Biochemist: A cysteine sits on a strand in the site we're considering on this DUF5753 domain-containing protein.

The target sequence: MRPGQSKGDSEDMMRGLVLMESLAGGRLPMPLPAVVVRQYPHLLGGTLPVQITELSVTRHRVLTVAMQVAEVLLPQRFYAHFLDDERMYVAFPNCVTVIDRDDPASADTARAVGALFDIPAAQMRFEEMFVNDHPDSPRTEAA

The starting 63-residue minibinder: MSEEENKLVEQYKVLKKDGVIKIGNLIVPKRVLKKLKRKIRKANKILKKAGIRLSLDKVRVLD

Predicted starting complex, target first:
Amino acid sequence: MRPGQSKGDSEDMMRGLVLMESLAGGRLPMPLPAVVVRQYPHLLGGTLPVQITELSVTRHRVLTVAMQVAEVLLPQRFYAHFLDDERMYVAFPNCVTVIDRDDPASADTARAVGALFDIPAAQMRFEEMFVNDHPDSPRTEAA
Amino acid sequence: MSEEENKLVEQYKVLKKDGVIKIGNLIVPKRVLKKLKRKIRKANKILKKAGIRLSLDKVRVLD
């Protein structure tokens, strides 16, 4: 727990998840107006070790941050996402899609875009990610 | 109009100055559009045999 949390941080924040191996150069863009909350190991697809960085980002900055991450994603197989209870921004290589929880077609559109980057459909269960931190992931208890 | 929607509109205005556009739920730099449209065309050649067509903001079934 970080001491000295300021008023309103949790109310106005979105949570971001980024695989560090998905980034050109292996590091986040700098400067990035986001706070690193934690970093932890994960087996992507049960076999590929990766490091996940969890970010906290204000809603005021989330689109800018998502676009910054999108600009450094490797060109195939990876995305990052930023979410709250109602909305998700999915960063694909050089673009961002918006998913509204109340609009199933928005998730379908995001999956169609993700397929252009060879991301397996099993990794794009976006609707489940609003309800569970990591639905069907071996890592739902890791955080 | 909510405060959350206003914050997003403000972010989009800043990004728009840097050449970013919004097409439905897709937010993309203009410089990337040609490449992305090319990917969609390639994907649609394959998916047409399955009666599916992609567009930038939705999936459509052909036939």
């Amino acid at each position: 727990m970080r001491p000295g949390q300021s008023k309103g941080d949790s109310e106005d924040m979105m949570r971001g998840l980024v695989l560090m191996e998905s980034l050109a150069g292996g590091r986040l863009p700098m400067p990035l107006p986001a706070v690193v909350v934690r970093q932890y190991p994960h087996l992507l697809g049960g076999t590929l070790p990766v490091q996940i960085t969890e970010l906290s980002v204000t809603r005021h900055r989330v689109l800018t941050v998502a676009m910054q991450v999108a600009e450094v994603l490797l060109p195939q197989r990876f995305y990052a996402h930023f979410l709250d209870d109602e909305r998700m921004y999915v960063a694909f290589p050089n673009c961002v899609t918006v998913i509204d929880r109340d609009d199933p077609a928005s998730a379908d559109t995001a999956r169609a875009v993700g397929a252009l980057f060879d991301i397996p459909a099993a990794q794009m269960r976006f609707e489940e990610m609003f309800v569970n931190d990591h639905p069907d992931s071996p890592r739902t208890e890791a955080a | 109009m909510s405060e959350e929607e206003n914050k997003l509109v403000e972010q989009y205005k800043v990004l728009k100055k840097d050449g970013v556009i919004k097409i439905g739920n897709l937010i993309v730099p203009k410089r990337v559009l040609k490449k992305l449209k090319r990917k969609i065309r390639k994907a649609n050649k394959i998916l047409k045999k399955a009666g599916i067509r992609l567009s930038l903001d939705k999936v459509r079934v052909l036939d």

Structural biologist: The binder's second strand pairs with the target beside that residue, Cys95. All structures here are computed, and each change in binding is a model's assessment of the interface, not a measurement.

Biochemist: The first trial is P29L/D57S. Binder Pro29 rests on target Met67, while Asp57 has no steady partner. What happens to predicted binding?

Structural biologist: Decline. The variant can't be placed reliably. Proline may shape the second strand's end, but either mutation could be responsible.

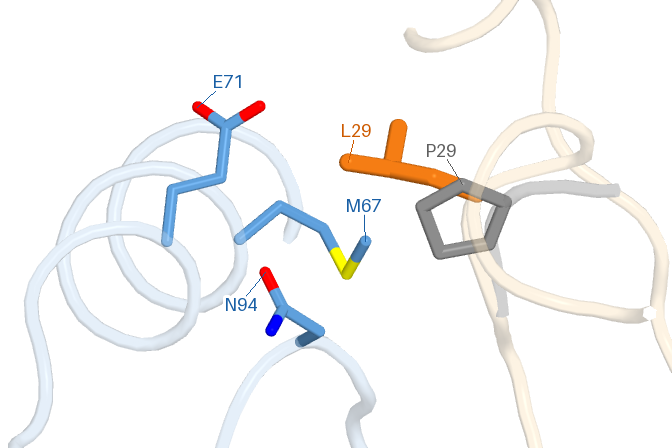
P29L, with the old side chain gray, the new one orange, and target Met67, Glu71 and Asn94 blue. Only one of the repeated predictions is pictured each time, with dashes for its possible hydrogen bonds; the text follows the consensus of the predictions, so the two can differ.

Biochemist: In L8K/L54F, Leu8 lies against target Arg87 and Tyr89, and Leu54 grazes target Ala112 and Leu116. What's predicted for complex formation?

Structural biologist: It's strongly disfavoured, with no dependable pose. Charge may spoil Leu8's packing, or phenylalanine may be too bulky.

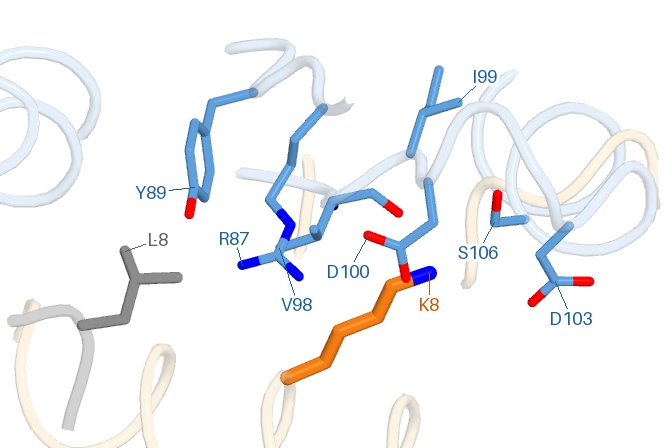
L8K overlaid on the earlier pose, with target Arg87 and Tyr89.

Biochemist: R31M/L36V alters the binder helix, where Arg31 forms a salt bridge with target Glu71 and Leu36 brushes target Leu116 and Phe117. Improvement or liability?

Structural biologist: A large predicted liability, leaving the placement uncertain. Losing the charge pair could hurt, as could valine's poor fit in helices.

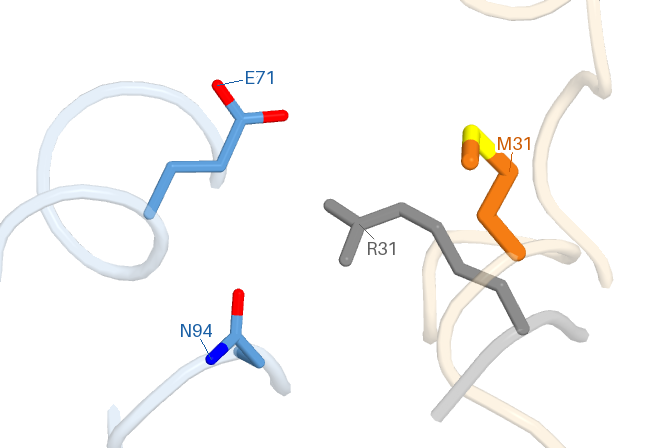
R31M with target Glu71 and Asn94.

Biochemist: Binder Val28 sits against target Cys95. Would V28F bind more weakly than the running best, or more strongly?

Structural biologist: Roughly equally, by prediction, so valine stays. Phenylalanine still meets Cys95, and a shift in pose may accommodate the ring.

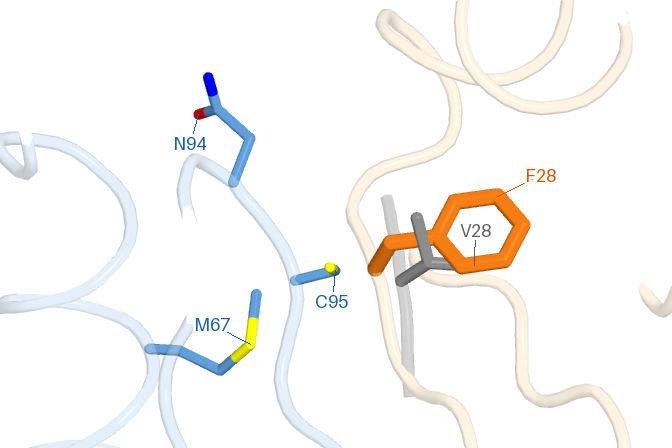
V28F with target Met67, Asn94 and Cys95.

Biochemist: Tell me if L54Y compromises binding. That's the third-strand leucine skimming target Ala112 and Leu116.

Structural biologist: Yes, predicted binding suffers, and no clear pose emerges. A large ring with a polar tip may fit poorly against that nonpolar patch.

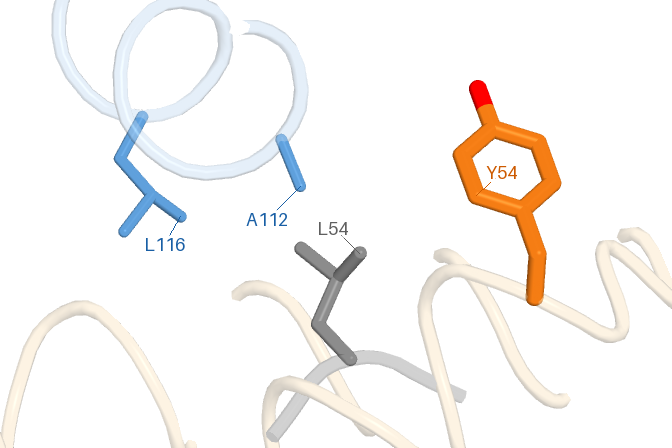
L54Y overlaid on the earlier pose, with target Ala112 and Leu116.

Biochemist: Q11S/L54Y also replaces first-strand Gln11, which hydrogen-bonds to the target backbone at Arg59, His60 and Val62 through Thr64. A verdict on the prediction?

Structural biologist: Decline, again without a reliable pose. Serine may be too short for those bonds, but L54Y already hurts alone, so Q11S's share is unclear.

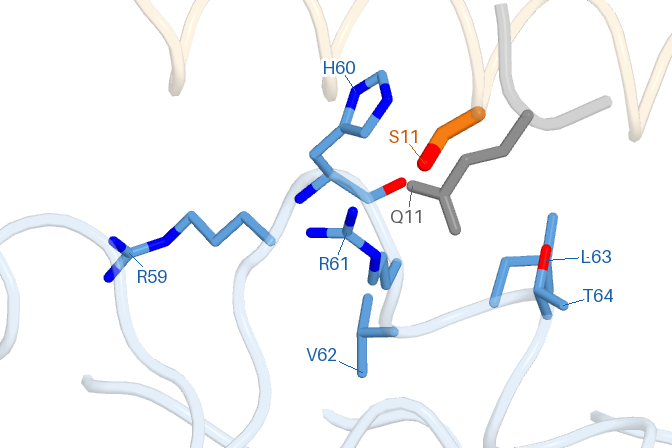
Q11S overlaid on the earlier pose, with target Arg59 through Thr64.

Biochemist: Third-strand Val59 lightly contacts target Asp108 and Ala112. How should V59E affect complex formation?

Structural biologist: It's predicted to be heavily disfavoured, with no settled placement. Glutamate plausibly repels Asp108.

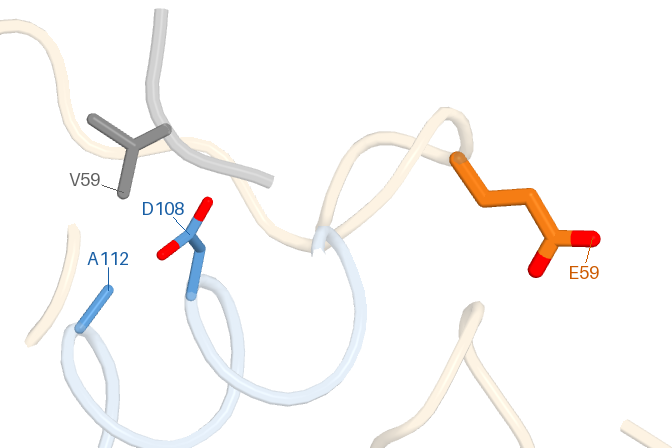
V59E overlaid on the earlier pose, with target Asp108 and Ala112.

Biochemist: Does I27F/D57Y help or hinder? Ile27 touches target Leu63, Met67, Val96 and Val98, pairing backbones with Val96; Asp57 holds nothing steadily.

Structural biologist: It improves predicted binding and becomes the running best. Phe27 keeps Leu63, Val98 and the backbone bond, while binder Val20 picks up Met67. The ring may fill this hydrophobic patch better. Tyr57 finds no steady partner, though I can't exclude a contribution.

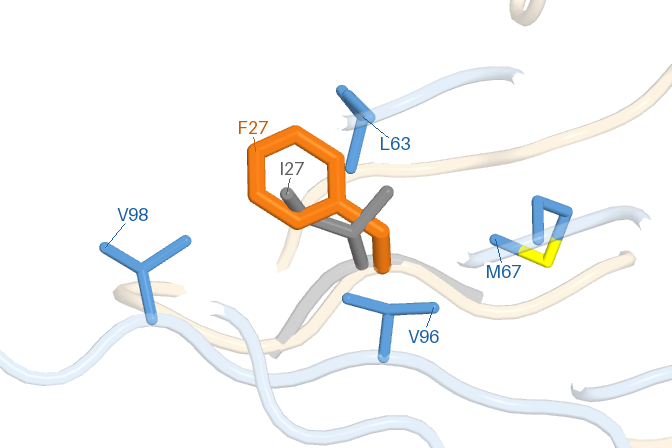
I27F with target Leu63, Met67, Val96 and Val98.

Biochemist: First-strand Leu15 leans on target Leu63. Would L15N be weaker or stronger?

Structural biologist: Much weaker, the prediction says, with no trustworthy pose. A polar amide probably can't replace that leucine-to-leucine packing.

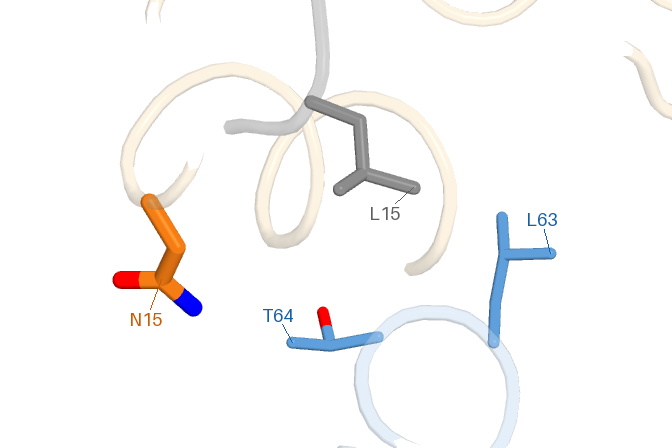
L15N overlaid on the earlier pose, with target Leu63 and Thr64.

Biochemist: Does N25K/A43Y compromise binding? Asn25 hydrogen-bonds with target Thr97 and Val98, and helical Ala43 just reaches target Leu116.

Structural biologist: No, predicted binding strengthens greatly, and both mutations carry forward. Lys25 keeps the backbone bonds and adds salt bridges to target Asp100 and Asp103, while Tyr43 settles against Leu116. The pose shifts, bringing binder Lys7 and Gln11 to target Asp118. Charge pairing, fuller packing or both could explain the gain.

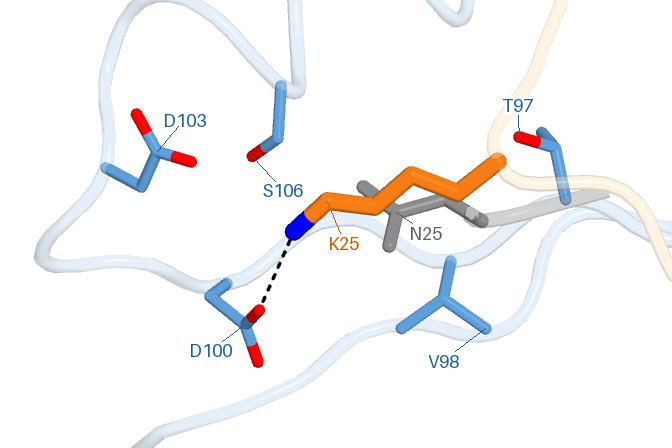
N25K with target Thr97, Val98, Asp100 and Asp103.

Biochemist: R31K changes the arginine paired with target Glu71. The predicted consequence?

Structural biologist: None, so arginine stays. Lysine makes no lasting contact, suggesting that this salt bridge is dispensable here.

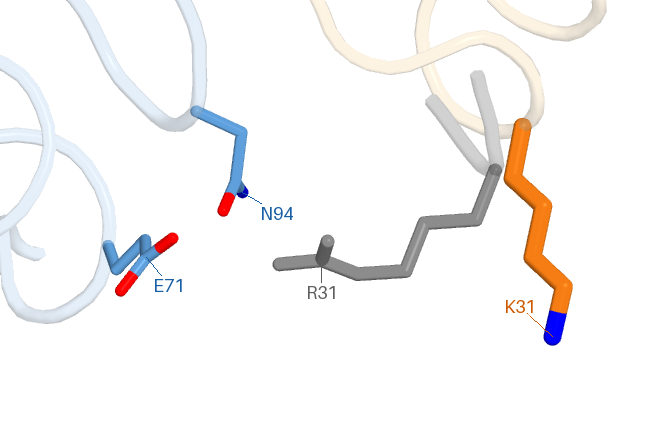
R31K with target Glu71 and Asn94.

Biochemist: What about complex formation with F27Y/V32A? Phe27 lies on target Leu63 and Val98, and helical Val32 on target Asn94.

Structural biologist: It's predicted to be about unchanged, and neither is kept. Both replacements retain those contacts while hydrogen bonds rearrange elsewhere, so the hydroxyl and the smaller side chain seem tolerated together.

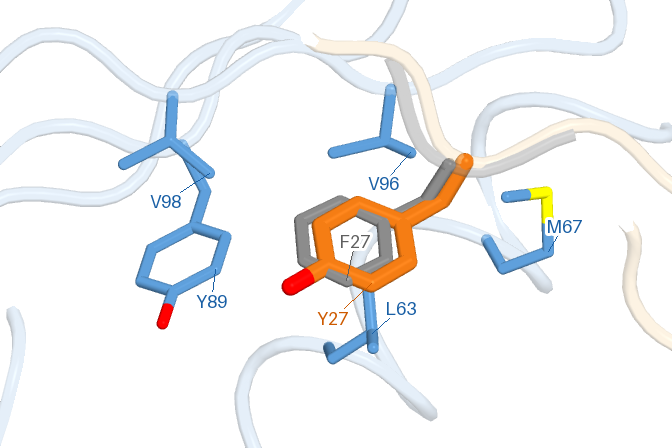
F27Y with target Leu63, Val96 and Val98.

Biochemist: First-strand Lys13 has no consistent target contact. Is K13A an improvement or a liability?

Structural biologist: A predicted improvement, and the new running best. Ala13 only grazes target Thr109 and Val113, but the pose shifts. Binder Leu8 now meets target Leu63 and Met67, binder Leu15 meets target Asp108, and the links to target Asp118 go. Removing a long, charged side chain may permit this seating.

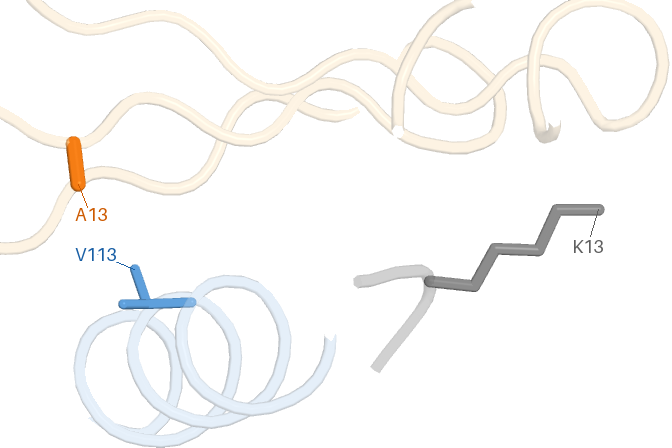
K13A with target Val113, the old binder overlaid on the new pose.

Biochemist: Would F27I/R31T bind more weakly or more strongly? Phe27 still covers target Leu63 and Val98, and Arg31 pairs with target Glu71.

Structural biologist: More weakly, by prediction. Ile27 keeps those partners, Thr31 loses the bridge, and a shifted pose takes binder Leu8 off target Leu63 and Met67. Since R31K lost the bridge harmlessly, I suspect the missing ring, but this trial doesn't isolate it.

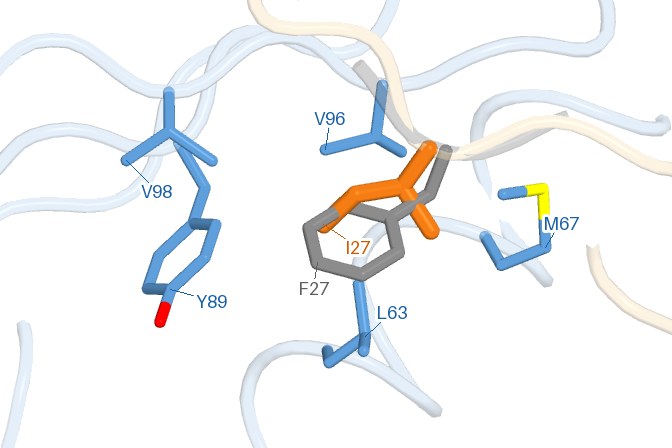
F27I with target Leu63, Met67, Val96 and Val98.

Biochemist: Tell me whether F27Y/Y43F compromises binding. Phe27 has those same partners, and Tyr43 rests on target Ala115 and Leu116.

Structural biologist: No, modelled binding is intact, and the running best stands. Tyr27 preserves its contacts, and Phe43 keeps Leu116 without Ala115. The rings probably matter more than the hydroxyls.

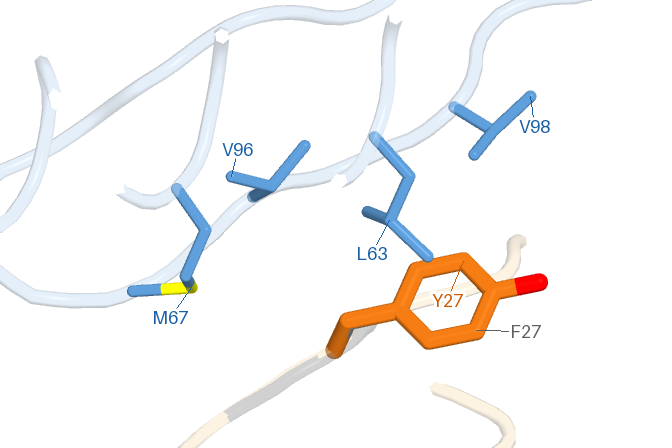
F27Y with target Leu63, Met67, Val96 and Val98.

Biochemist: Second-strand Gly24 scarcely reaches target Thr109. Your prediction for G24L?

Structural biologist: Decline. Leucine contacts target Thr97, Ile99, Ser106, Thr109 and Ala110, yet binder Leu26 loses target Cys95. The added packing doesn't explain the result; perhaps the bulk strains the strand pairing.

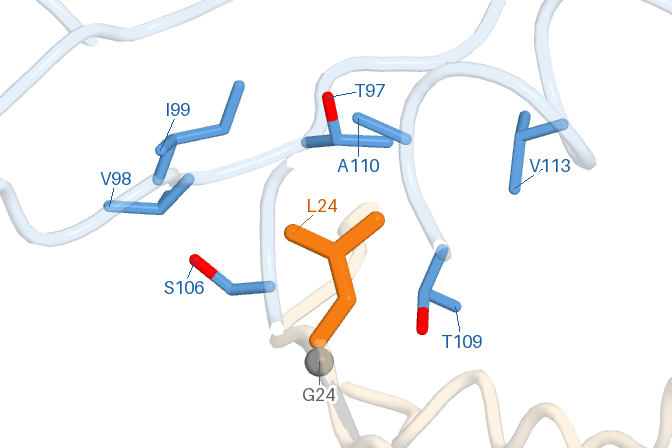
G24L with target Thr97, Ile99, Ser106, Thr109 and Ala110.

Biochemist: Predict complex formation for K22R/I23S. Lys22 touches target Ala105 and forms a salt bridge with target Asp108; Ile23 skims target Asp103, Ala105, Ser106 and Thr109.

Structural biologist: It's expected to be essentially unaffected, so neither carries forward. Arg22 preserves lysine's contacts, and Ser23's backbone bonds to Thr109, while binder Leu26 leaves target Cys95. Gain and loss may cancel.

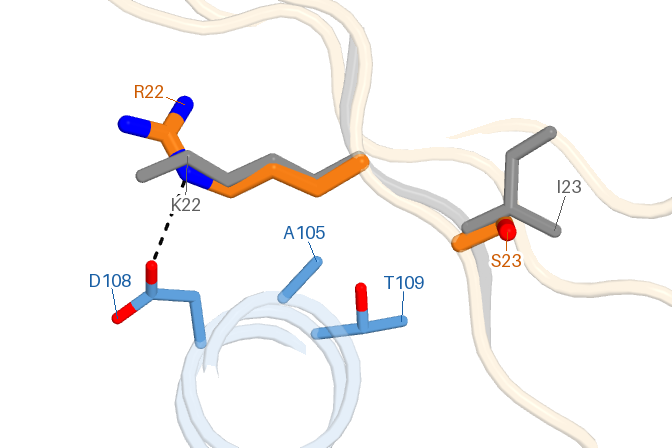
K22R/I23S with target Ala105, Asp108 and Thr109.

Biochemist: Is K25F/Y43W a benefit or a liability? Lys25 now lies against target Val98 and pairs backbones with it; Tyr43 covers target Ala115 and Leu116.

Structural biologist: A severe predicted liability. Phe25 keeps only the backbone bond, and Trp43 only Leu116. Losing positive charge near the target's aspartates may hurt, or tryptophan may be oversized.

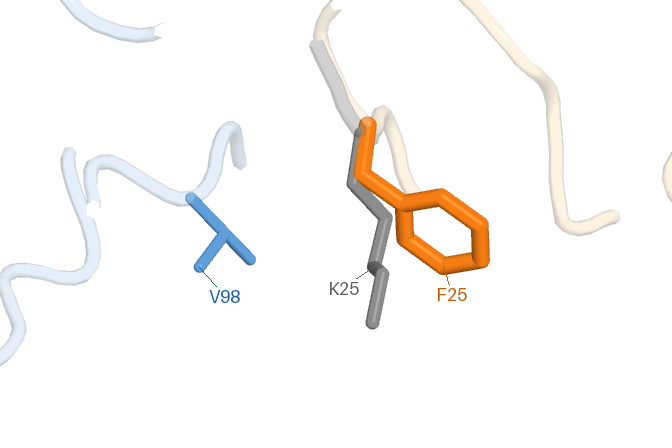
K25F with target Val98.

Biochemist: Which design comes out best overall?

Structural biologist: The one carrying K13A/N25K/I27F/A43Y/D57Y. Its predicted binding is far better than the starting design's, and its interface is modelled with confidence.

Its sequence: MSEEENKLVEQYAVLKKDGVIKIGKLFVPKRVLKKLKRKIRKYNKILKKAGIRLSLYKVRVLD

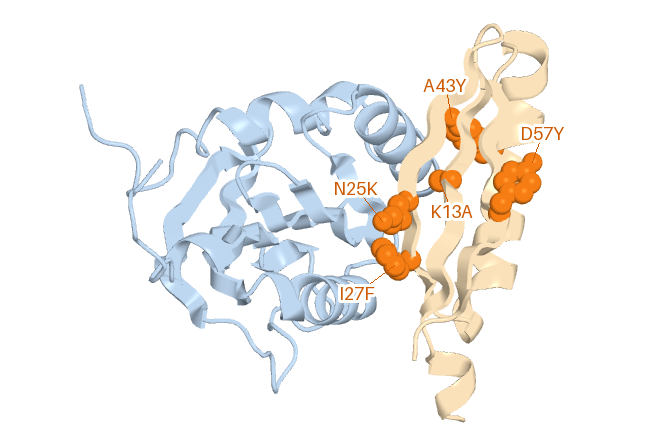
The final complex, with the target pale blue, the binder pale orange, and side chains that differ from the start as orange spheres.

Biochemist: So what does this target want from a binder?

Structural biologist: The predictions favour a strand whose positions 25 and 27 pair with the backbone of target Val98 and Val96, while binder Leu26 and Val28 cover target Cys95. They favour lysine at 25, phenylalanine or tyrosine at 27 against target Leu63 and Val98, and either ring at 43 against target Leu116, though those preferences come from paired mutations.

Around that core, binder leucines at 8, 15 and 54 meet the target's helices, a positive residue at 22 pairs with target Asp108, and small residues suit 13 and 24. On the binder, the predictions argue against asparagine at 15, leucine at 24, tyrosine at 54 and glutamate at 59.